User: How does this antibody Fv sit on its target, a Streptomyces protein of peptidase inhibitor family I36?

Target: MPKHDPESCAIEHFCLYSRGQQEGARASYTKGTRDTALQNLPKGGWSAWNRTSEYWCLWTKPDYKGSKYRLNPGKKFDFEKIRSLLPSGDFRC

Starting design: VH: QVQLVESGGGVVQPGRSLRLSCAASGFTSGLVLDHWVRQAPGKGLEWVALITFGFGSKYYADSVKGRFTISRDNSKNTVYLQVNTLRAEDTALYYCARPAQGEISISGQELGYWGQGTLVTVSS VL: QSVLTQPPSVSAAPGQMVTISCSGSSSNIGRYRVSWYQHLPGTAPKLLIYDNKRRPSGIPDRFSGSKSGTSVTLGITGLQTGDEADYYCGTDDSDTNEHVFGGGTKLTVL

Folding the sequences together gives this model.
């Protein structure tokens, strides 16, 4: 599908947004991050779109700390504040 | 100590409306998804609707789109299902459900908490 | 009519074992992890298995789950009369963006 919308999340990427409902600044990941500030989301992610085939683990603090959540393949979701994330692989978040 | 309690069911004629409520208590802070699932007499479980915490994105089964509306009042820790234009096939026991606390799946694939249900009977 | 297909009923004697199958497609079971629910009449449904094979606290290990391709199986060993219930598989479906349940399987312990 051609990408005509500059806010589109690329296929096989996990996209994290600075505001709810996939609005605001966007960071894209294939391997996650221990700190969203490294990708210009200093106040964290407030929504996401998981365009990968994997489940992703999400945490409210850097370095995989704080409250944890899991976002299923293909799903969009609104969060409190996400500061670190990884594809889950075989482990349970 | 966690609890979900549904209310608002009753016997109504086709075409009428009801508002179902799901009151939550004992849950700790964090993002929570609230689902409605129903079971018609002699039938299996059918997912109906979902509201996310935060901005409150809403999702509906095709069978109820345009007729049912899910909503939330955070000040009362209560989720509502407005069931409009009721049909005989909407007769069911309506449950609210949440993902298991501490092992949260955003999609609700593991509904660990359920209420006891509220019965809606649509009588023609 | 159910997106996920289960046998309508299974039965066995106390102490024996049964399996309950749940068949789907690449848009649901083939893509997402699956949960199983036990529904005793007159009570709320209860989460029995999640992530295809994991048990919540309090669920005895005679309940087990497995997944192969687009199908999952619930296994119950050492059957007890208290296991008589309806059993449902549940998961997401990417084609409809809905959560979907199987049609349910009634277990009778003879």
């Amino acid at each position: 599908m051609p990408k005509h919308d500059p806010e589109s999340c690329a296929i096989e990427h996990f996209c994290l947004y600075s505001r709810g409902q996939q609005e605001g600044a966007r960071a894209s990941y294939t391997k996650g991050t221990r700190d969203t500030a490294l990708q210009n989301l200093p106040k964290g992610g407030w929504s996401a779109w998981n365009r990968t085939s994997e489940y992703w683990c999400l945490w409210t603090k850097p370095d995989y700390k704080g409250s944890k959540y899991r976002l299923n393949p293909g799903k969009k979701f609104d969060f409190e504040k996400i500061r670190s994330l990884l594809p889950s692989g075989d482990f349970r978040c | 100590q966690v609890q979900l309690v549904e209310s608002g069911g009753g016997v109504v004629q086709p075409g009428r409306s009801l508002r179902l409520s799901c009151a939550a208590s004992g849950f700790t802070s964090g993002l929570v998804l609230d689902h409605w699932v129903r079971q018609a007499p002699g039938k299996g479980l059918e997912w109906v609707a979902l509201i996310t915490f935060g901005f409150g994105s809403k999702y509906y089964a095709d069978s109820v789109k345009g007729r049912f509306t899910i909503s939330r009042d955070n000040s009362k820790n209560t989720v509502y299902l407005q069931v409009n234009t009721l049909r005989a096939e909407d007769t069911a026991l309506y449950y609210c459900a949440r993902p298991a606390q501490g092992e949260i799946s955003i999609s609700g694939q593991e509904l660990g908490y359920w209420g006891q249900g509220t019965l809606v009977t649509v009588s023609s | 009519q159910s997106v996920l297909t289960q046998p309508p009923s299974v039965s066995a004697a106390p102490g024996q074992m049964v399996t309950i199958s749940c068949s789907g497609s690449s848009s649901n079971i083939g893509r997402y992890r699956v949960s199983w629910y036990q529904h005793l009449p007159g009570t709320a449904p209860k989460l029995l298995i999640y992530d295809n094979k994991r048990r919540p606290s309090g669920i005895p290990d005679r309940f087990s789950g497995s997944k192969s391709g687009t199908s999952v199986t619930l296994g119950i060993t050492g059957l007890q009369t208290g296991d008589e219930a309806d059993y449902y598989c549940g998961t997401d479906d990417s084609d409809t963006n809905e959560h979907v349940f199987g049609g349910g399987t009634k277990l009778t312990v003879l």

Advisor: All structures and outcomes here are computed, not measured. Numbering is sequential along each chain, not Kabat, and residues without a chain label are the target's.

Heavy-chain CDR-H1, H2 and H3 cover a hydrophobic strand surface formed by Y69, L71, F77 and F79. The light chain meets loop residues Y55, N72 and P73, while acidic side chains from both chains pair with R70, K75 and R92.

User: Heavy-chain S57 hydrogen-bonds to D78. How does S57T alter predicted recognition?

Advisor: Recognition worsens, so the starting design remains the parent. No reliable pose emerges. Threonine keeps the hydroxyl, but its extra methyl may crowd this spot.

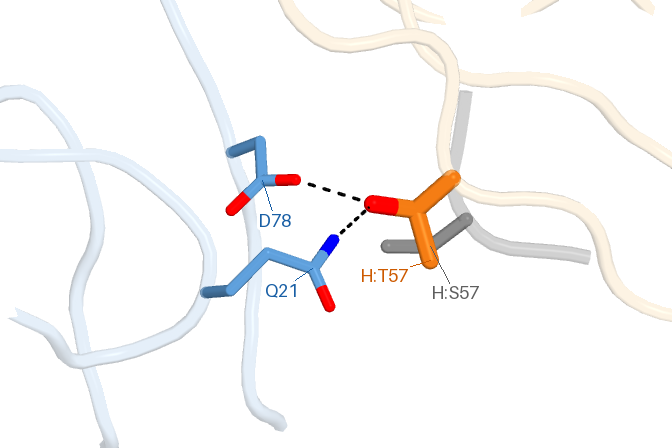
Heavy-chain S57T near Q21 and D78, with the old side chain gray, the new one orange and target residues blue. Dashes in these pictures mark polar contacts in a single prediction; the description keeps to bonds found in a majority of the models.

User: Heavy-chain I104 contacts Y69, light-chain Y32 contacts N72 and P73, and light-chain R33 contacts Y55 and G89. Would I104Y, Y32Q and R33V together be expected to mature affinity?

Advisor: No, predicted affinity erodes sharply. The mutant has no dependable pose, and the substitutions cannot be judged separately.

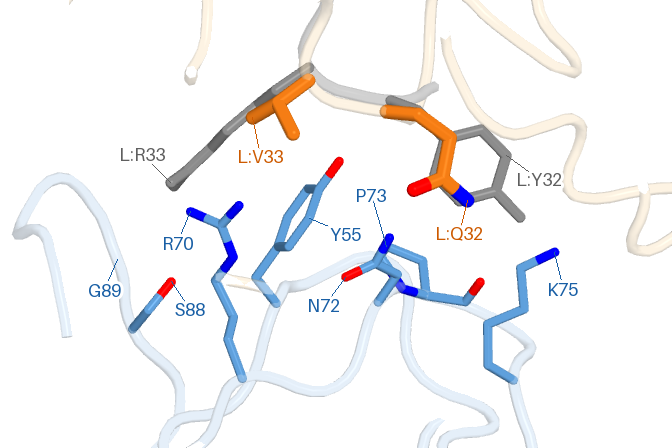
Light-chain R33V and Y32Q, drawn on the parent's pose near Y55, R70, N72 and P73.

User: Light-chain R33 hydrogen-bonds to Y55 and G89 and lies near R70 and R92. Is R33V alone predicted to bind worse?

Advisor: No, better, and this mutant becomes the parent. Valine keeps the backbone hydrogen bond and packing with Y55 and adds F91. Removing a positive charge near target arginines probably helps, even though heavy-chain E110 and light-chain D51 lose their salt bridges to R92.

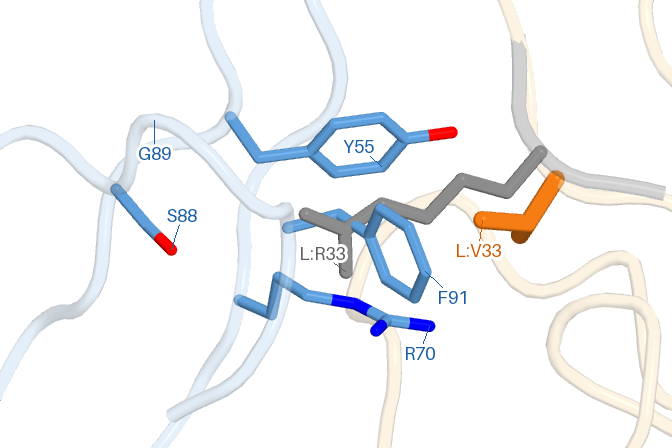
Light-chain R33V with Y55, R70, G89 and F91.

User: Heavy-chain L33 rests on F77, light-chain R31 grazes the region around P73, and light-chain V33 contacts Y55 and F91. What do heavy-chain L33I and light-chain R31L and V33R do to modelled recognition?

Advisor: It worsens greatly, with no convincing pose. Restoring the arginine probably brings back repulsion, though the other substitutions may contribute.

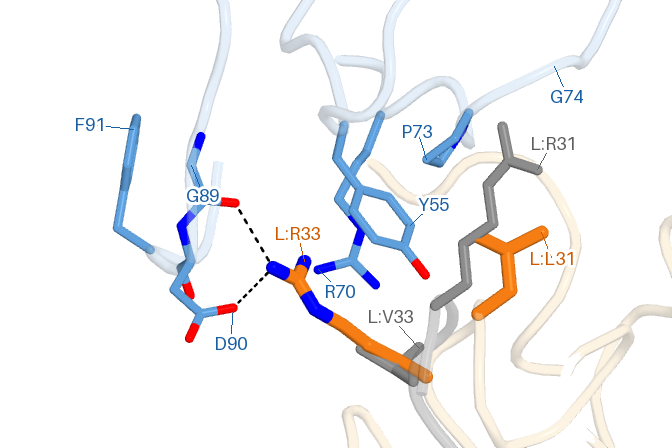
Light-chain V33R and R31L with Y55, R70, P73 and F91.

User: Heavy-chain Y59 brushes K76, heavy-chain S107 touches N72, and light-chain R54 lies against R92. Would Y59I, S107D and R54T count as affinity-maturing in the predictions?

Advisor: No, predicted affinity stays about flat, and the parent stays. The aspartate hydrogen-bonds to N72, while the isoleucine and threonine make no lasting contact. Heavy-chain F55 and I104 lose packing, which may offset any gain.

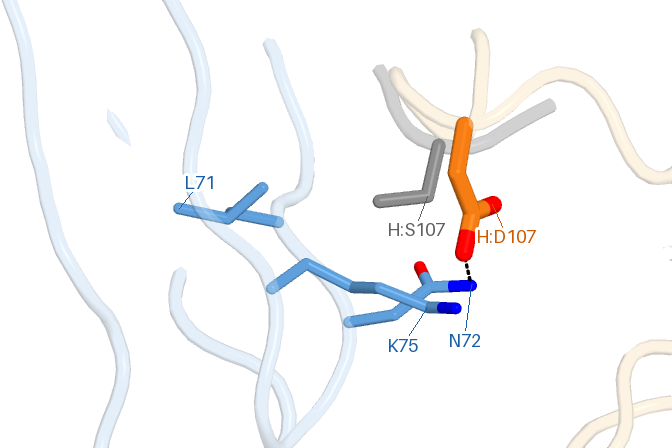
Heavy-chain S107D with L71, N72 and K75.

User: Is light-chain R54Y alone, replacing that arginine against R92, expected to bind worse?

Advisor: No, about equally, so it is not kept. Tyrosine packs against R92 without repelling it, and light-chain D51 regains its salt bridge there. However, heavy-chain I106 loses its backbone bond to R70 and its contact with L71, so the effects may cancel.

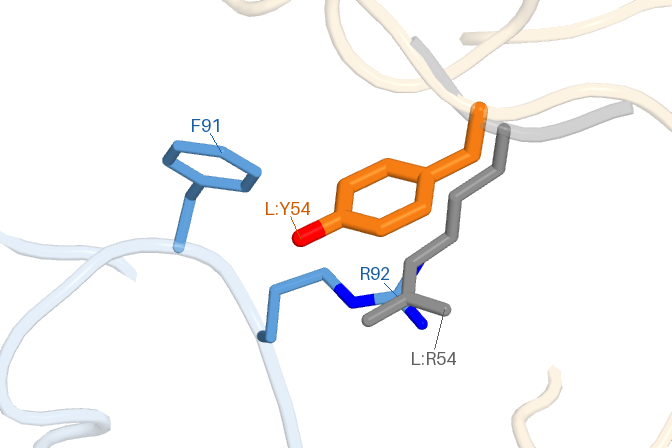
Light-chain R54Y with F91 and R92.

User: Light-chain Y32 lies against N72 and P73 and hydrogen-bonds to the P73 backbone. How does Y32Q alone affect predicted recognition?

Advisor: Recognition worsens greatly, and no pose is trustworthy. Glutamine can form hydrogen bonds but lacks the flat ring that probably seats against the proline. This substitution could by itself explain the earlier result with heavy-chain I104Y and light-chain R33V.

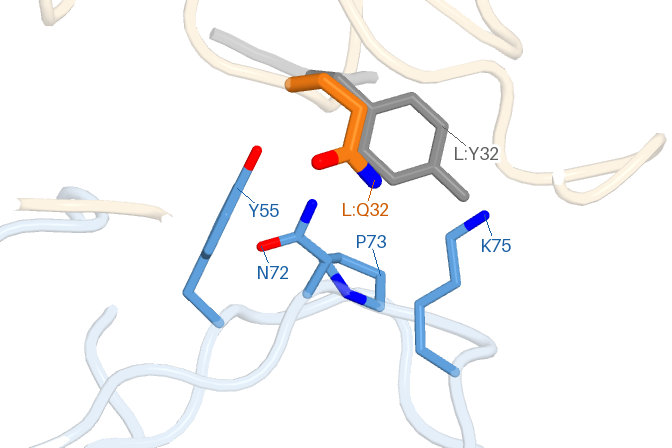
Light-chain Y32Q, drawn on the parent's pose near Y55, N72, P73 and K75.

User: Heavy-chain S57 now only skims D78, light-chain R31 grazes P73, and light-chain Y32 holds N72 and P73. Would S57N, R31S and Y32F mature computed affinity?

Advisor: No, it erodes steeply, without a settled pose. Phenylalanine keeps the ring but lacks the hydroxyl for bonding to P73. That may matter, though heavy-chain S57 already appears sensitive to replacement.

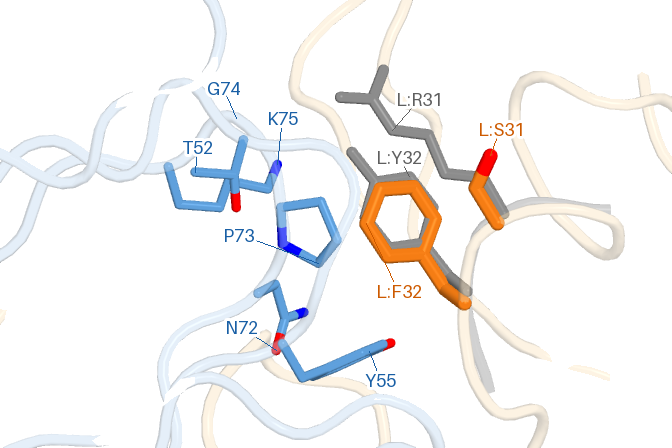
Light-chain Y32F and R31S, drawn on the parent's pose near Y55, N72, P73 and G74.

User: Heavy-chain S107 touches N72, light-chain N52 brushes F91, and light-chain R54 meets R92. Is a mutant with S107D, N52G and R54Q predicted to bind worse?

Advisor: Yes, far worse, and its placement is uncertain. S107D and other replacements of light-chain R54 are tolerated in earlier mutants, so suspicion falls on N52G, which could loosen CDR-L2. Its effect is not isolated.

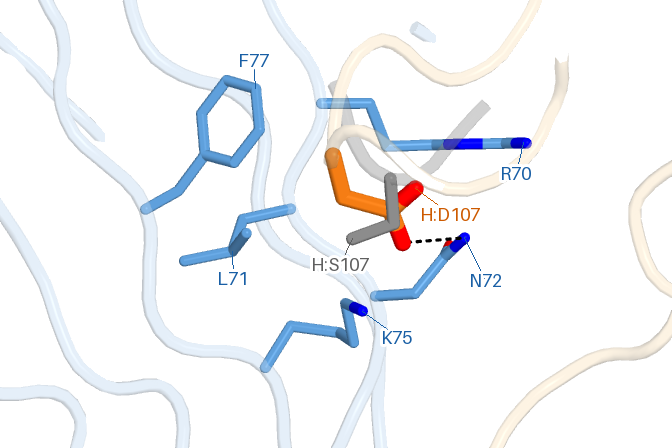
Heavy-chain S107D with R70, L71, N72 and K75.

User: In the heavy chain, L31 contacts Y69, F79 and E80, I104 contacts Y69 and R70, and I106 contacts Y69, R70, L71 and F77. How do L31I, I104F and I106V change modelled recognition?

Advisor: Recognition improves, and all three enter the parent. The new isoleucine and valine each pack against Y69, F77 and F79, and valine keeps the backbone bond to R70. The phenylalanine finds no steady partner. The branched side chains may fit the aromatic patch better, but the credit cannot be divided.

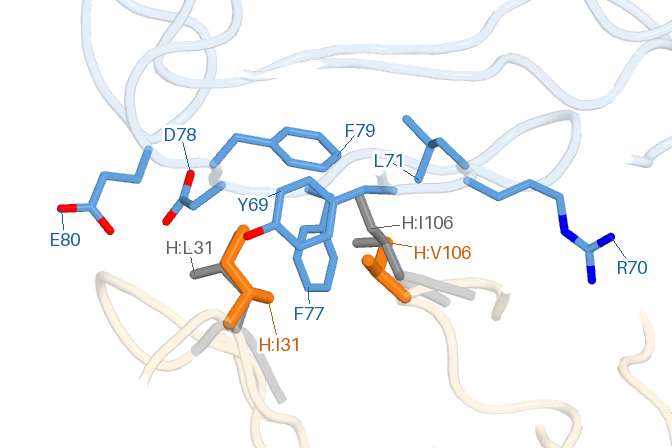
Heavy-chain I106V and L31I with Y69, R70, F77 and F79.

User: Heavy-chain F104 has no steady contact, heavy-chain Q109 hydrogen-bonds to Y55 and N72, and light-chain V33 contacts Y55 and F91. Would F104I, Q109V and V33R be expected to mature affinity?

Advisor: No, predicted affinity falls sharply. The isoleucine regains Y69 and R70, but valine loses the glutamine's hydrogen bonds. The arginine bonds to S88 and G89, yet gives up F91 and sits near positive R70. Lost polar bonds and renewed repulsion plausibly outweigh the gains.

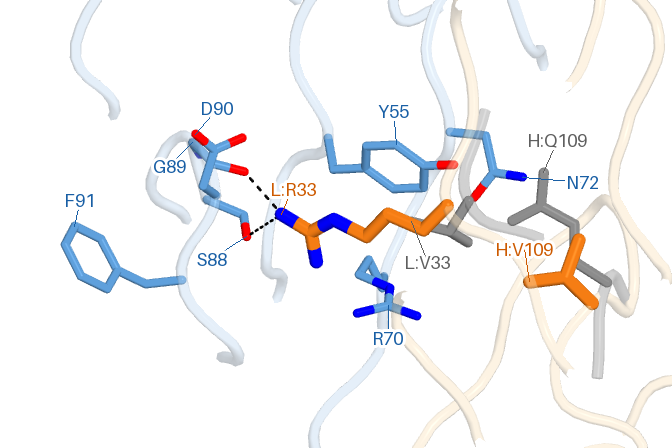
Light-chain V33R and heavy-chain Q109V with Y55, R70, N72 and F91.

User: Light-chain V33 nestles against Y55 and F91. Is V33G predicted to bind worse?

Advisor: Yes, much worse, with no credible pose. Removing charge is apparently not enough: glycine offers no side chain to those rings and may make the loop too flexible.

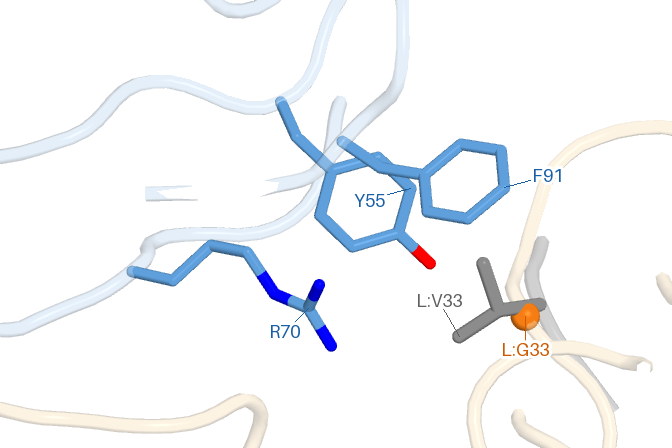
Light-chain V33G, drawn on the parent's pose near Y55, R70 and F91.

User: Heavy-chain S57 now grazes Q21, heavy-chain S105 hydrogen-bonds to N72, and light-chain Y32 holds N72 and P73. How do S57L, S105D and Y32N alter predicted recognition?

Advisor: It worsens greatly, and no clear pose forms. Losing the tyrosine ring is a likely cause, as with Y32Q, although the heavy-chain substitutions may add to it.

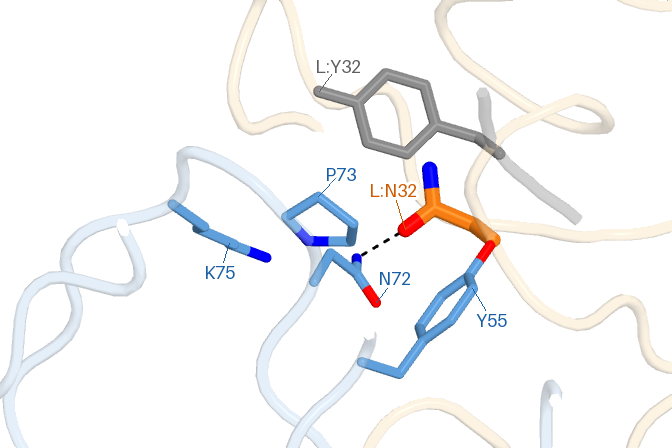
Light-chain Y32N with Y55, N72, P73 and K75.

User: Heavy-chain F104 and G108 have no steady contacts, and light-chain R54 lies against R92. Would F104Y, G108F and R54Y mature computed affinity?

Advisor: Yes, it matures, making this the new parent. Heavy-chain Y104 packs against K68, R70 and C93 and hydrogen-bonds to the C93 backbone. Heavy-chain F108 covers L71, N72, K75 and F77, and light-chain Y54 rests on R92. Heavy-chain S105 trades its N72 bond for a backbone bond with K68, and heavy-chain E103 pairs with R92. Since R54Y alone is neutral in an earlier parent, the CDR-H3 rings probably drive the gain, though neither is isolated.

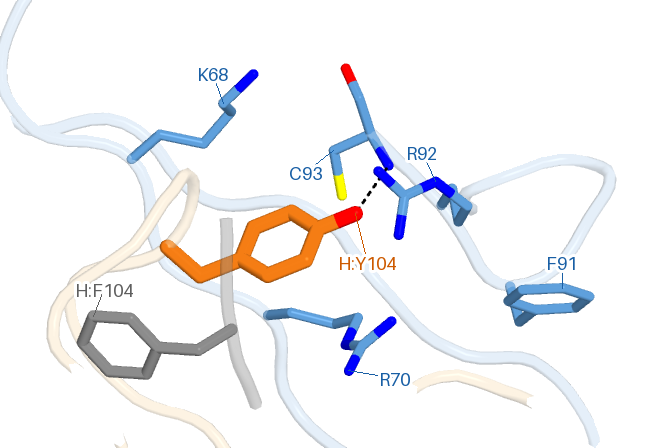
Heavy-chain F104Y with K68, R70, R92 and C93.

User: In the heavy chain, L33 rests on F77, F53 contacts F77, D78 and E80, and Q109 hydrogen-bonds to Y55. Is a mutant with L33N, F53P and Q109T expected to bind worse?

Advisor: Yes, worse, so the parent stays. Asparagine hardly reaches F77, proline retains only F77, and threonine loses Y55 and just brushes N72. Light-chain D92 also loses its K75 salt bridge. Thinner hydrophobic cover and shorter polar reach probably both cost something.

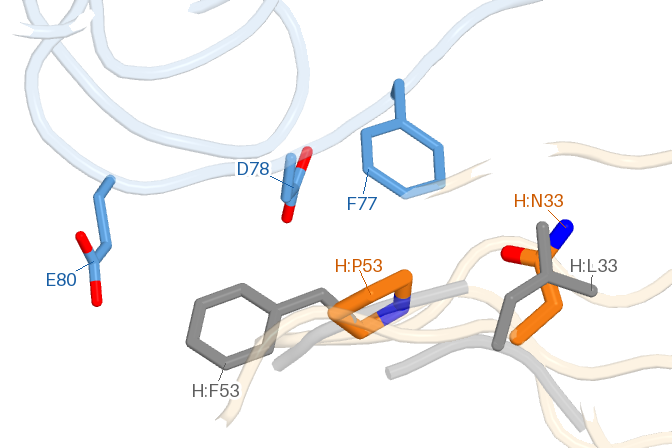
Heavy-chain F53P and L33N with F77, D78 and E80.

User: Which design is best overall?

Advisor: The one carrying heavy-chain L31I, I104Y, I106V and G108F with light-chain R33V and R54Y. It has a confidently modelled interface and is predicted to bind far better than the start.

Final design: VH: QVQLVESGGGVVQPGRSLRLSCAASGFTSGIVLDHWVRQAPGKGLEWVALITFGFGSKYYADSVKGRFTISRDNSKNTVYLQVNTLRAEDTALYYCARPAQGEYSVSFQELGYWGQGTLVTVSS VL: QSVLTQPPSVSAAPGQMVTISCSGSSSNIGRYVVSWYQHLPGTAPKLLIYDNKYRPSGIPDRFSGSKSGTSVTLGITGLQTGDEADYYCGTDDSDTNEHVFGGGTKLTVL

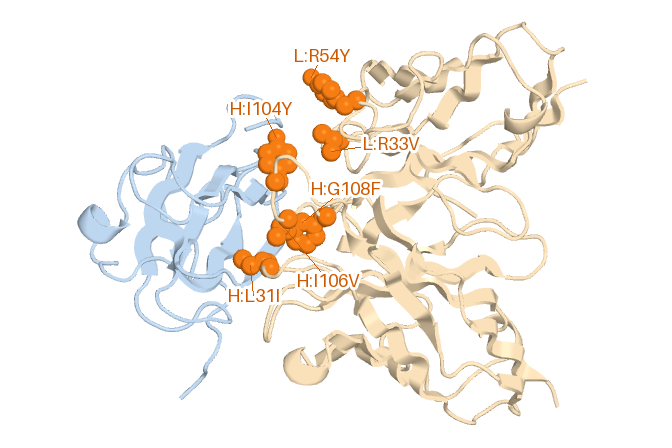
The final complex, with the target pale blue, the binder pale orange and side chains that differ from the start as orange spheres.

User: What does this target want from a binder?

Advisor: The predictions favor hydrophobic cover over Y69, L71, F77 and F79, supplied by heavy-chain I31, L33, F53, V106 and F108, with heavy-chain Y104 reaching C93. At the loops, they favor light-chain Y32 against P73, a compact nonpolar light-chain V33 against Y55 and F91, and probably heavy-chain Q109 for its hydrogen bond to Y55. Acidic heavy-chain E103 and light-chain D51 and D92 complement the target's R70, K75 and R92.

They disfavor arginine or glycine at light-chain 33, replacing light-chain Y32, and enlarging heavy-chain S57. Light-chain 54 appears more forgiving, so a like charge is not equally costly everywhere.